Designing a minibinder for a phage tail terminator-like protein

The target is a phage tail terminator-like protein from Enterobacterales.

Target sequence: MSRPDITTVLEARLGEWAEGRGLQVAYDNIPFDPPGGIYLTSHDMPATPYAIDLSQRSKVFIGVYQVNVVIPAAQGRAAGKAIASQLEDLFANGTEMSGEEFSCYISTEPAQFAGIPSGTTYTIPISMNYRADVAQ

Starting minibinder sequence: DHHFFRDYLDKIIEAGFPVLLNLNEGDPALIEVEKDDGEVELNVKFKNVSPERRKIYEKEIKEAVKEYEKESGKKIDLEISYED

Computed backbone of the complex, before any changes:
Amino acid sequence: MSRPDITTVLEARLGEWAEGRGLQVAYDNIPFDPPGGIYLTSHDMPATPYAIDLSQRSKVFIGVYQVNVVIPAAQGRAAGKAIASQLEDLFANGTEMSGEEFSCYISTEPAQFAGIPSGTTYTIPISMNYRADVAQ
Amino acid sequence: DHHFFRDYLDKIIEAGFPVLLNLNEGDPALIEVEKDDGEVELNVKFKNVSPERRKIYEKEIKEAVKEYEKESGKKIDLEISYED
Repeated sequence: MSRPDITTVLEARLGEWAEGRGLQVAYDNIPFDPPGGIYLTSHDMPATPYAIDLSQRSKVFIGVYQVNVVIPAAQGRAAGKAIASQLEDLFANGTEMSGEEFSCYISTEPAQFAGIPSGTTYTIPISMNYRADVAQ
Repeated sequence: DHHFFRDYLDKIIEAGFPVLLNLNEGDPALIEVEKDDGEVELNVKFKNVSPERRKIYEKEIKEAVKEYEKESGKKIDLEISYED
């Protein structure tokens, strides 16, 4: 597999932060039983990598990392908005995450958008672009 | 450059949740998808996007949608809106 383990470093950073605050995280393809309170969902959307020189010695891996703050509809939204703001700080533009033999960094300010009501929940999406340059 | 819609459209359609893209110069776009029996409704909402960049993004979305429809055989009903 030529792509470095970028999803792992992103989700490790989120998971360590969330554990310290008692927040549960739903990861893709992992069974999850939603709690009665606020929880997070983690989504990595990789783009097609491209080479940065003619020799194909270096590749750029980019993508979108989105974390959703999911708030039960019957609860006040202030705590969820605070968590969203803290996530923007956690993944602030220029944040670097190191893996084995690569580094990944956040390449944009996290995007903000109004919360999205859906059935019994209210969801605040937090989205940031990432980049890793890897010699092949 | 501005290949973000082309790179992500198929992932957005299959995501199962509203996807937030962080476009050039921090122009957020929220994309919600509804599927109905071989048809896809794509609702794209931009926030604080200049008139010049609106033209660019609309062209790029429409081009990506055409490519997707050609390759997948599925029809996309595209709705675009703006918020300031």

Every structure and every effect described here is computed rather than measured.

Q: Binder Ile76, in the fourth strand, makes no lasting contact with the target. Is it true that p.Ile76Val would leave predicted binding unaffected?

A: Yes, essentially unaffected, so the starting design remains the running best. Valine makes no lasting contact either, and losing one carbon outside the interface probably matters little.

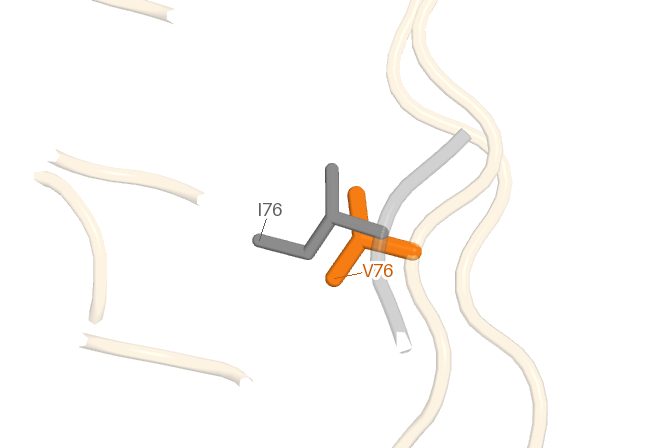
The site of p.Ile76Val, with the old side chain gray and the new one orange; target residues, blue in close-ups, are too distant to appear here. These views use one predicted model apiece and draw its polar contacts as dashes; the description keeps to bonds found in a majority of the models.

Q: Binder Leu30, in the second strand, rests against target Phe113 and Ile116, while binder Lys45, in the third, also meets Phe113. How would p.Leu30Gln with p.Lys45Thr alter engagement with the target?

A: Predicted engagement weakens greatly, and both changes are dropped. The mutant cannot be placed reliably on the target. A polar glutamine and a short threonine may cover this hydrophobic patch poorly, though their effects cannot be separated here.

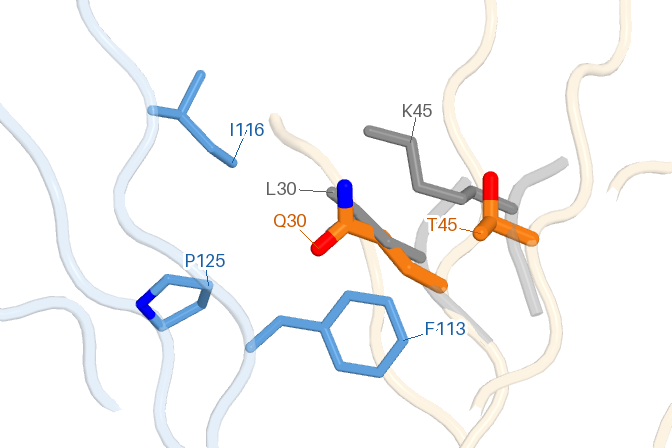
The changes p.Leu30Gln and p.Lys45Thr beside target Phe113, Ile116 and Pro125.

Q: Should p.Leu30Ala alone, replacing that same leucine against target Phe113 and Ile116, go into affinity maturation?

A: No; it is predicted to undermine binding severely. Again no dependable bound arrangement emerges. Alanine is nonpolar but small, and glutamine is longer but polar, which suggests that this position needs both reach and hydrophobicity.

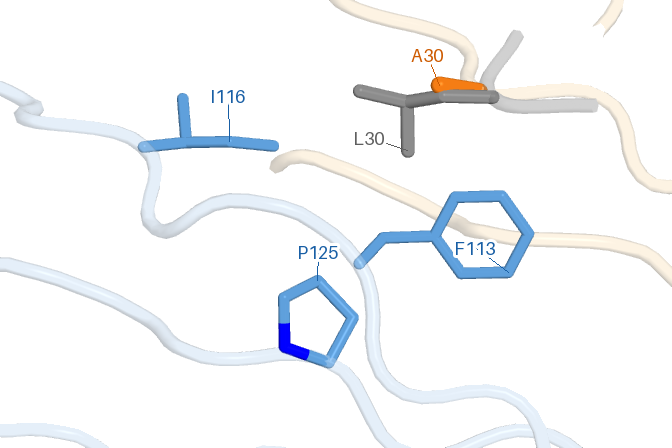
The change p.Leu30Ala with target Phe113, Ile116 and Pro125.

Q: Binder Asn22, in the first strand, touches target Ala111 and hydrogen bonds to target Thr108 and the Glu109 backbone, while its own backbone bonds to target Asn129. What is the impact of p.Asn22Pro on binding strength?

A: Predicted strength increases, and this mutant becomes the running best. Proline keeps the backbone bond to Asn129 and trades the other contacts for packing against target Val64, Ser127 and Met128. Binder Lys11 also gains contact with target Met45. A compact nonpolar ring probably suits this partly hydrophobic surface better than an amide does.

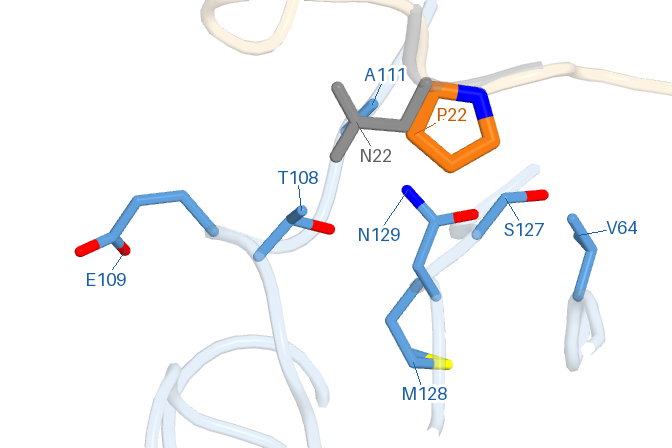
The change p.Asn22Pro among target Val64, Thr108, Glu109, Ala111, Ser127, Met128 and Asn129.

Q: Binder Phe17, in a loop, leans on target His43. Binder Leu20, in the first strand, makes backbone hydrogen bonds to target Gln66 and Ser127 and nestles among target Ala111 to Phe113 and Pro125 to Ser127. Suppose p.Phe17Thr and p.Leu20Ile were present: would this be a poorer binder?

A: Yes, a far poorer one by prediction, and neither change is kept. Thr17 still meets His43 and hydrogen bonds to target Asn68. Ile20 keeps the backbone bonds but loses target Ala111, Gln112 and Ile126. Elsewhere, hydrogen bonds to target Pro46 and Asn129 disappear, as does the contact of binder Pro28 with target Phe113. Isoleucine's earlier branching may fit badly, but the missing aromatic ring could matter too.

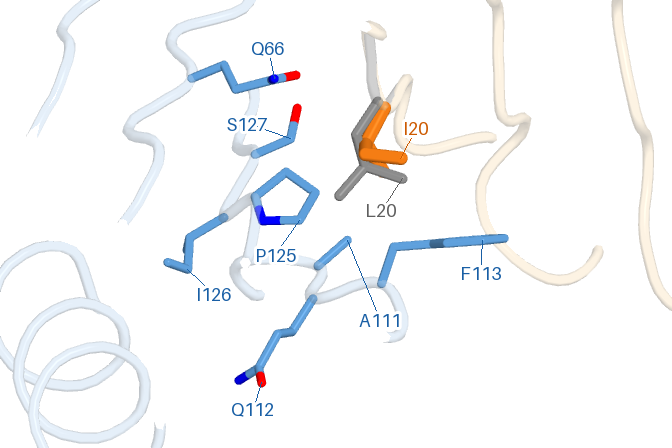
The change p.Leu20Ile with target Gln66, Ala111 to Phe113, and Pro125 to Ser127.

Q: Binder Tyr8, in the first helix, lies against target Met45, Ala47, Gly63 and Val64, and binder Glu83, in the fourth strand, grazes target Phe113. Is it true that p.Tyr8Trp with p.Glu83Ala would leave binding unaffected?

A: No, predicted binding drops, and the running best stands. Trp8 retains Ala47, Gly63 and Val64 and hydrogen bonds to the Met45 backbone, while Ala83 remains at the margin. The larger ring may sit less comfortably, but the contacts show no clear cause and neither change is tested alone.

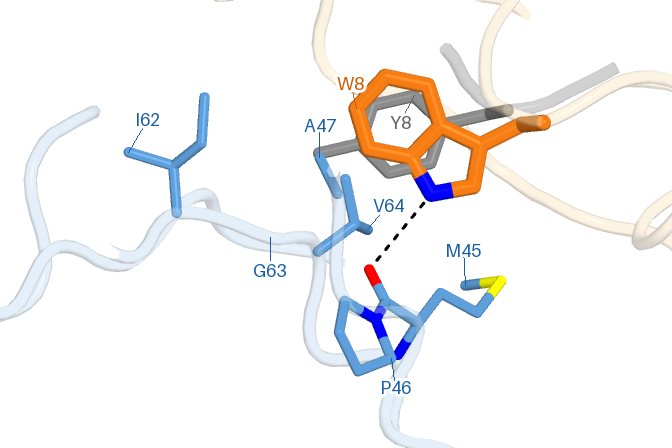
The change p.Tyr8Trp beside target Met45 to Ala47 and Ile62 to Val64.

Q: Binder Pro22 sits against target Val64, Ser127 and Met128, with a backbone bond to target Asn129. How would p.Pro22Glu alter engagement?

A: Modelled engagement weakens, so proline stays. Glutamate gives up those contacts to hydrogen bond with target Thr108 and touch Ala111, much as asparagine does. The polar bond apparently fails to repay the lost packing.

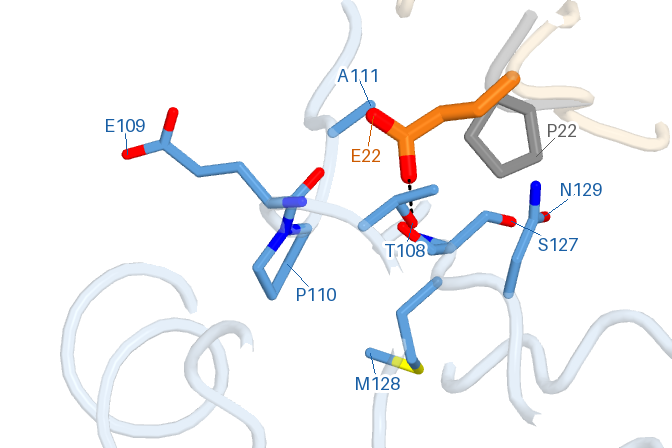
The change p.Pro22Glu with target Thr108 to Ala111 and Ser127 to Asn129.

Q: Binder Pro28, in the second strand, touches target Phe113. Should p.Pro28Met go into affinity maturation?

A: Yes; it is predicted to boost binding, and it joins p.Asn22Pro in the running best. Methionine keeps Phe113 and also reaches target Ala111. Binder Pro22 gains packing against target Ala111 and Asn129, although binder Leu20 loses target Ile126. The longer, flexible side chain probably covers the hydrophobic patch more fully.

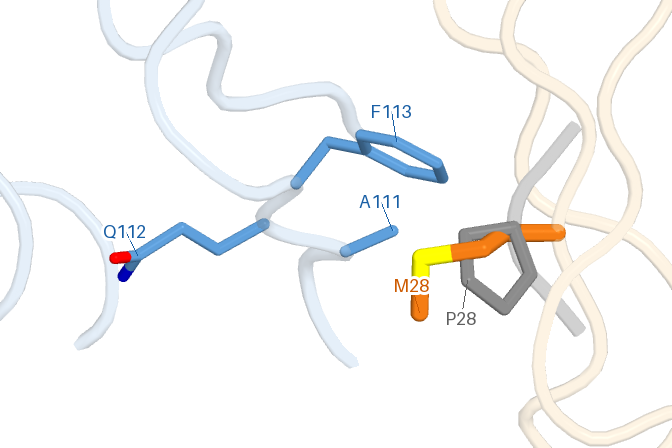
The change p.Pro28Met next to target Ala111, Gln112 and Phe113.

Q: Binder Phe4, in the first helix, has no consistent partner on the target. What impact does p.Phe4Tyr have on binding strength?

A: Computed strength is about the same, and the change is not adopted. Binder Tyr8 picks up target Pro46, but Tyr4 finds no regular partner, so its added hydroxyl seems to contribute little.

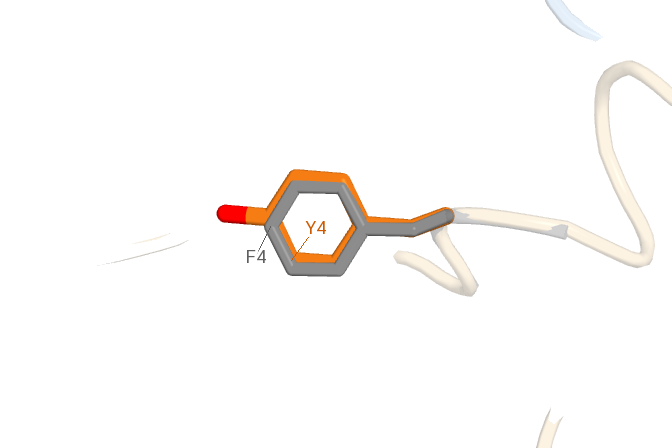
The site of p.Phe4Tyr, with no target residue near enough to draw.

Q: Binder Lys11, in the first helix, lies along target Met45 and Pro46 and hydrogen bonds to the Pro46 backbone. Suppose p.Lys11Gln were present: would the design bind more poorly?

A: No, it is expected to bind about as well, and the running best keeps lysine. Glutamine preserves the Met45 contact and the hydrogen bond, though not the packing against Pro46. Donating that bond may matter more than carrying a charge.

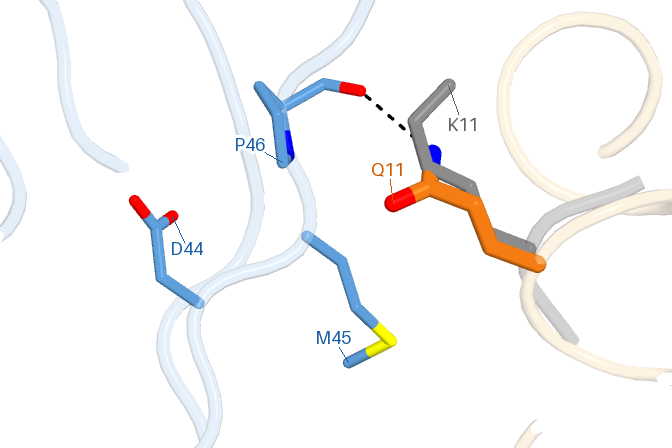
The change p.Lys11Gln alongside target Asp44, Met45 and Pro46.

Q: Binder Pro22 now contacts target Val64, Ala111, Ser127, Met128 and Asn129. Is it true that p.Pro22His would leave binding unaffected?

A: No, predicted binding falls steeply, and proline is retained. Histidine touches target Thr108 and Ala111 and bonds to the Glu109 backbone. Some contacts appear elsewhere, but binder Met28 loses target Phe113. Asparagine, glutamate and histidine all engage Thr108 and miss Val64 and Met128, which may explain why each trails proline.

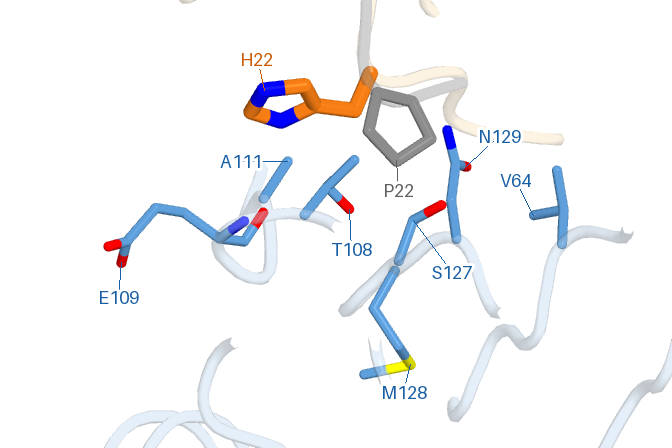
The change p.Pro22His among target Val64, Thr108, Glu109, Ala111 and Ser127 to Asn129.

Q: Binder Leu20 bonds through its backbone to target Gln66 and Ser127 and fits among target Ala111, Gln112, Phe113, Pro125 and Ser127. Binder Glu83 only brushes Phe113. How would p.Leu20Glu with p.Glu83Ser alter engagement?

A: Predicted engagement weakens sharply, and the pair is discarded. No trustworthy placement is available to show new contacts. Burying a charge in leucine's largely nonpolar site is a likely cost, although a contribution from Ser83 cannot be excluded.

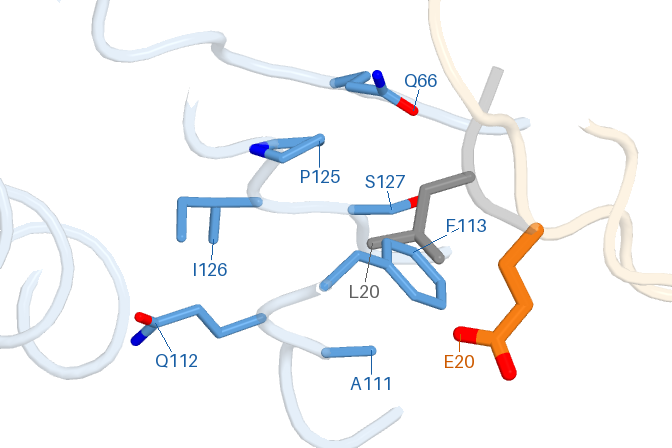
The change p.Leu20Glu with target Gln66, Ala111 to Phe113, and Pro125 to Ser127.

Q: Binder Gly38 lies in a loop without any persistent target contact. Should p.Gly38Asp go into affinity maturation?

A: It is optional; predicted binding seems unaffected, and the running best keeps glycine. Aspartate also stays clear of the target, so its charge presumably has little bearing on the interface.

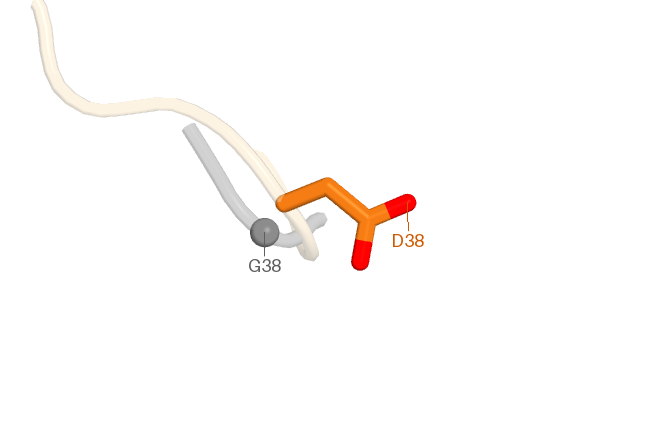
The site of p.Gly38Asp, with no target residue within drawing range.

Q: Binder Phe17 rests on target His43 from its loop. What is the impact of p.Phe17Leu on binding strength?

A: Predicted strength decreases, so phenylalanine stays. Leucine still touches His43, so the contacts alone do not explain the loss. A flat aromatic ring may pair better with histidine, which would also fit the earlier mutant carrying threonine here.

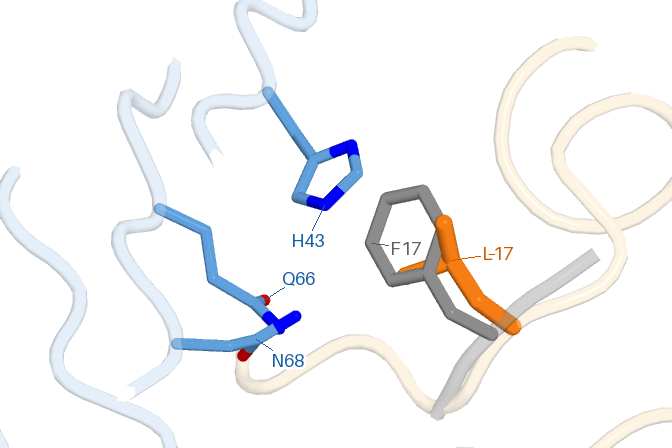
The change p.Phe17Leu near target His43, Gln66 and Asn68.

Q: Binder His2, in the loop at the start of the chain, just skims target Ile62. Suppose p.His2Tyr were present: would this be a poorer binder?

A: No, it is predicted to be about as good, and the running best is unchanged. Tyrosine forms no lasting contact, suggesting that the faint touch on Ile62 is worth little.

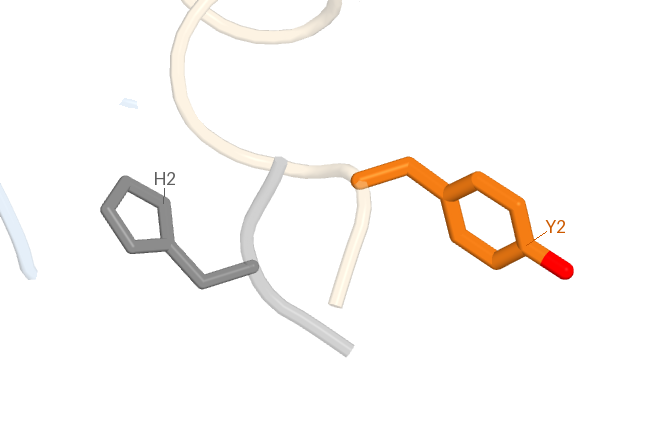
The site of p.His2Tyr, with the old binder overlaid on the new pose and no target residue close enough to show.

Q: Binder Tyr8 covers target Ala47, Gly63 and Val64. Is it true that p.Tyr8Glu would leave binding unaffected?

A: No, computed binding drops a long way, and tyrosine stays. Glutamate only grazes target Met45, Pro46 and Ala47. Binder Lys11 loses its packing against Pro46, while binder Phe4 picks up Val64. This surface of small nonpolar residues probably favors a broad ring over a carboxylate that prefers water.

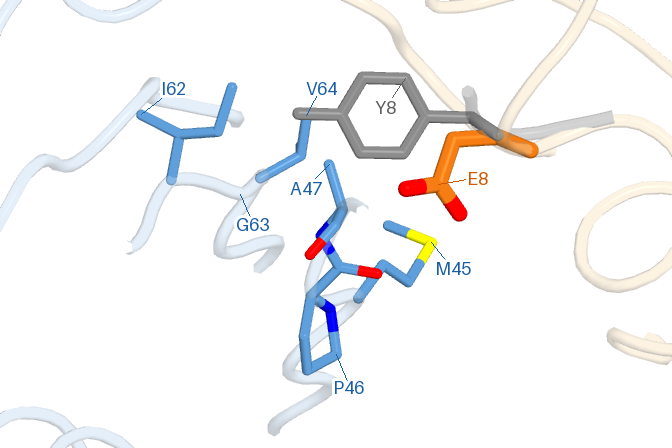
The change p.Tyr8Glu beside target Met45 to Ala47 and Ile62 to Val64.

Q: Binder His2 brushes target Ile62, and binder Asp7, in the first helix, touches target Ala47. How would p.His2Tyr with p.Asp7Arg alter engagement?

A: Predicted engagement strengthens, and both changes enter the running best. Tyr2 again has no lasting contact. Arg7 lies against target Ala47, Tyr50 and Ile62, hydrogen bonds to Tyr50, bonds through its backbone to target Thr48, and forms a salt bridge with target Asp53. Binder His3 now engages Tyr50, and binder Asp10 bonds to Thr48. Since p.His2Tyr alone makes little difference, arginine probably supplies the gain, its long stem providing packing and its positive tip reaching an acidic partner.

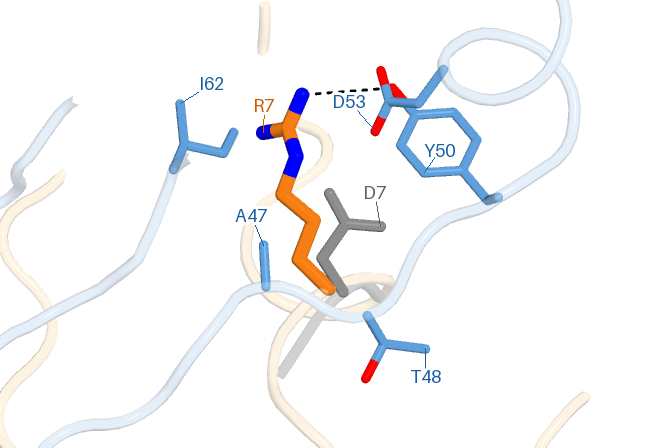
The change p.Asp7Arg with target Ala47, Thr48, Tyr50, Asp53 and Ile62.

The best design overall carries p.His2Tyr, p.Asp7Arg, p.Asn22Pro and p.Pro28Met, and it is predicted to bind far better than the starting design, with a confidently modelled interface.

Final sequence: DYHFFRRYLDKIIEAGFPVLLPLNEGDMALIEVEKDDGEVELNVKFKNVSPERRKIYEKEIKEAVKEYEKESGKKIDLEISYED

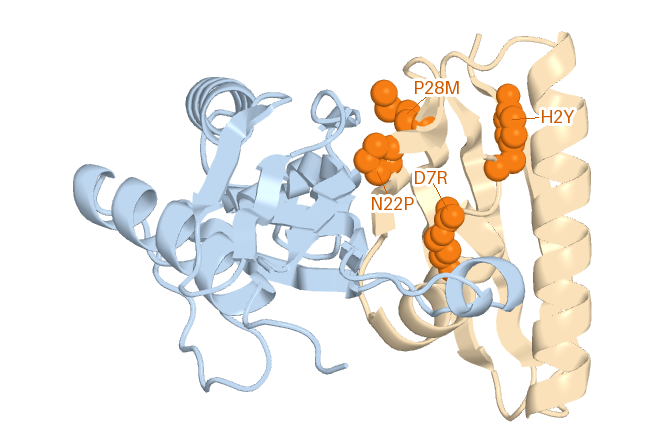
The whole final complex, with the target pale blue, the binder pale orange and the side chains that differ from the start as orange spheres.

The predictions favor a binder that covers the target's hydrophobic patch around Ala111, Phe113, Ile116 and Pro125 with sizeable nonpolar side chains, here Leu20, Met28 and Leu30, flanked by Lys45 and Lys47. Backbone hydrogen bonds from binder positions 18, 20 and 22 tie that stretch to target Gln66, Ser127 and Asn129. At position 22, proline against target Val64 and Met128 is favored over every polar residue tried.

They also favor aromatic rings at binder Tyr8, over target Ala47, Gly63 and Val64, and at binder Phe17, against target His43. Binder position 7 does better with a long, positive arginine reaching target Tyr50 and Asp53, while position 11 accepts lysine or glutamine as a donor to the target's Pro46 backbone.

The predictions argue against shrinking binder Leu30, removing the ring at position 17, or putting glutamate at position 8. Isoleucine or glutamate at 20, glutamine at 30, threonine at 45 and tryptophan at 8 also look risky, though each appears only alongside another change. The single changes tried at binder positions 2, 4, 38 and 76, at or beyond the edge of the interface, leave predicted binding about where it is.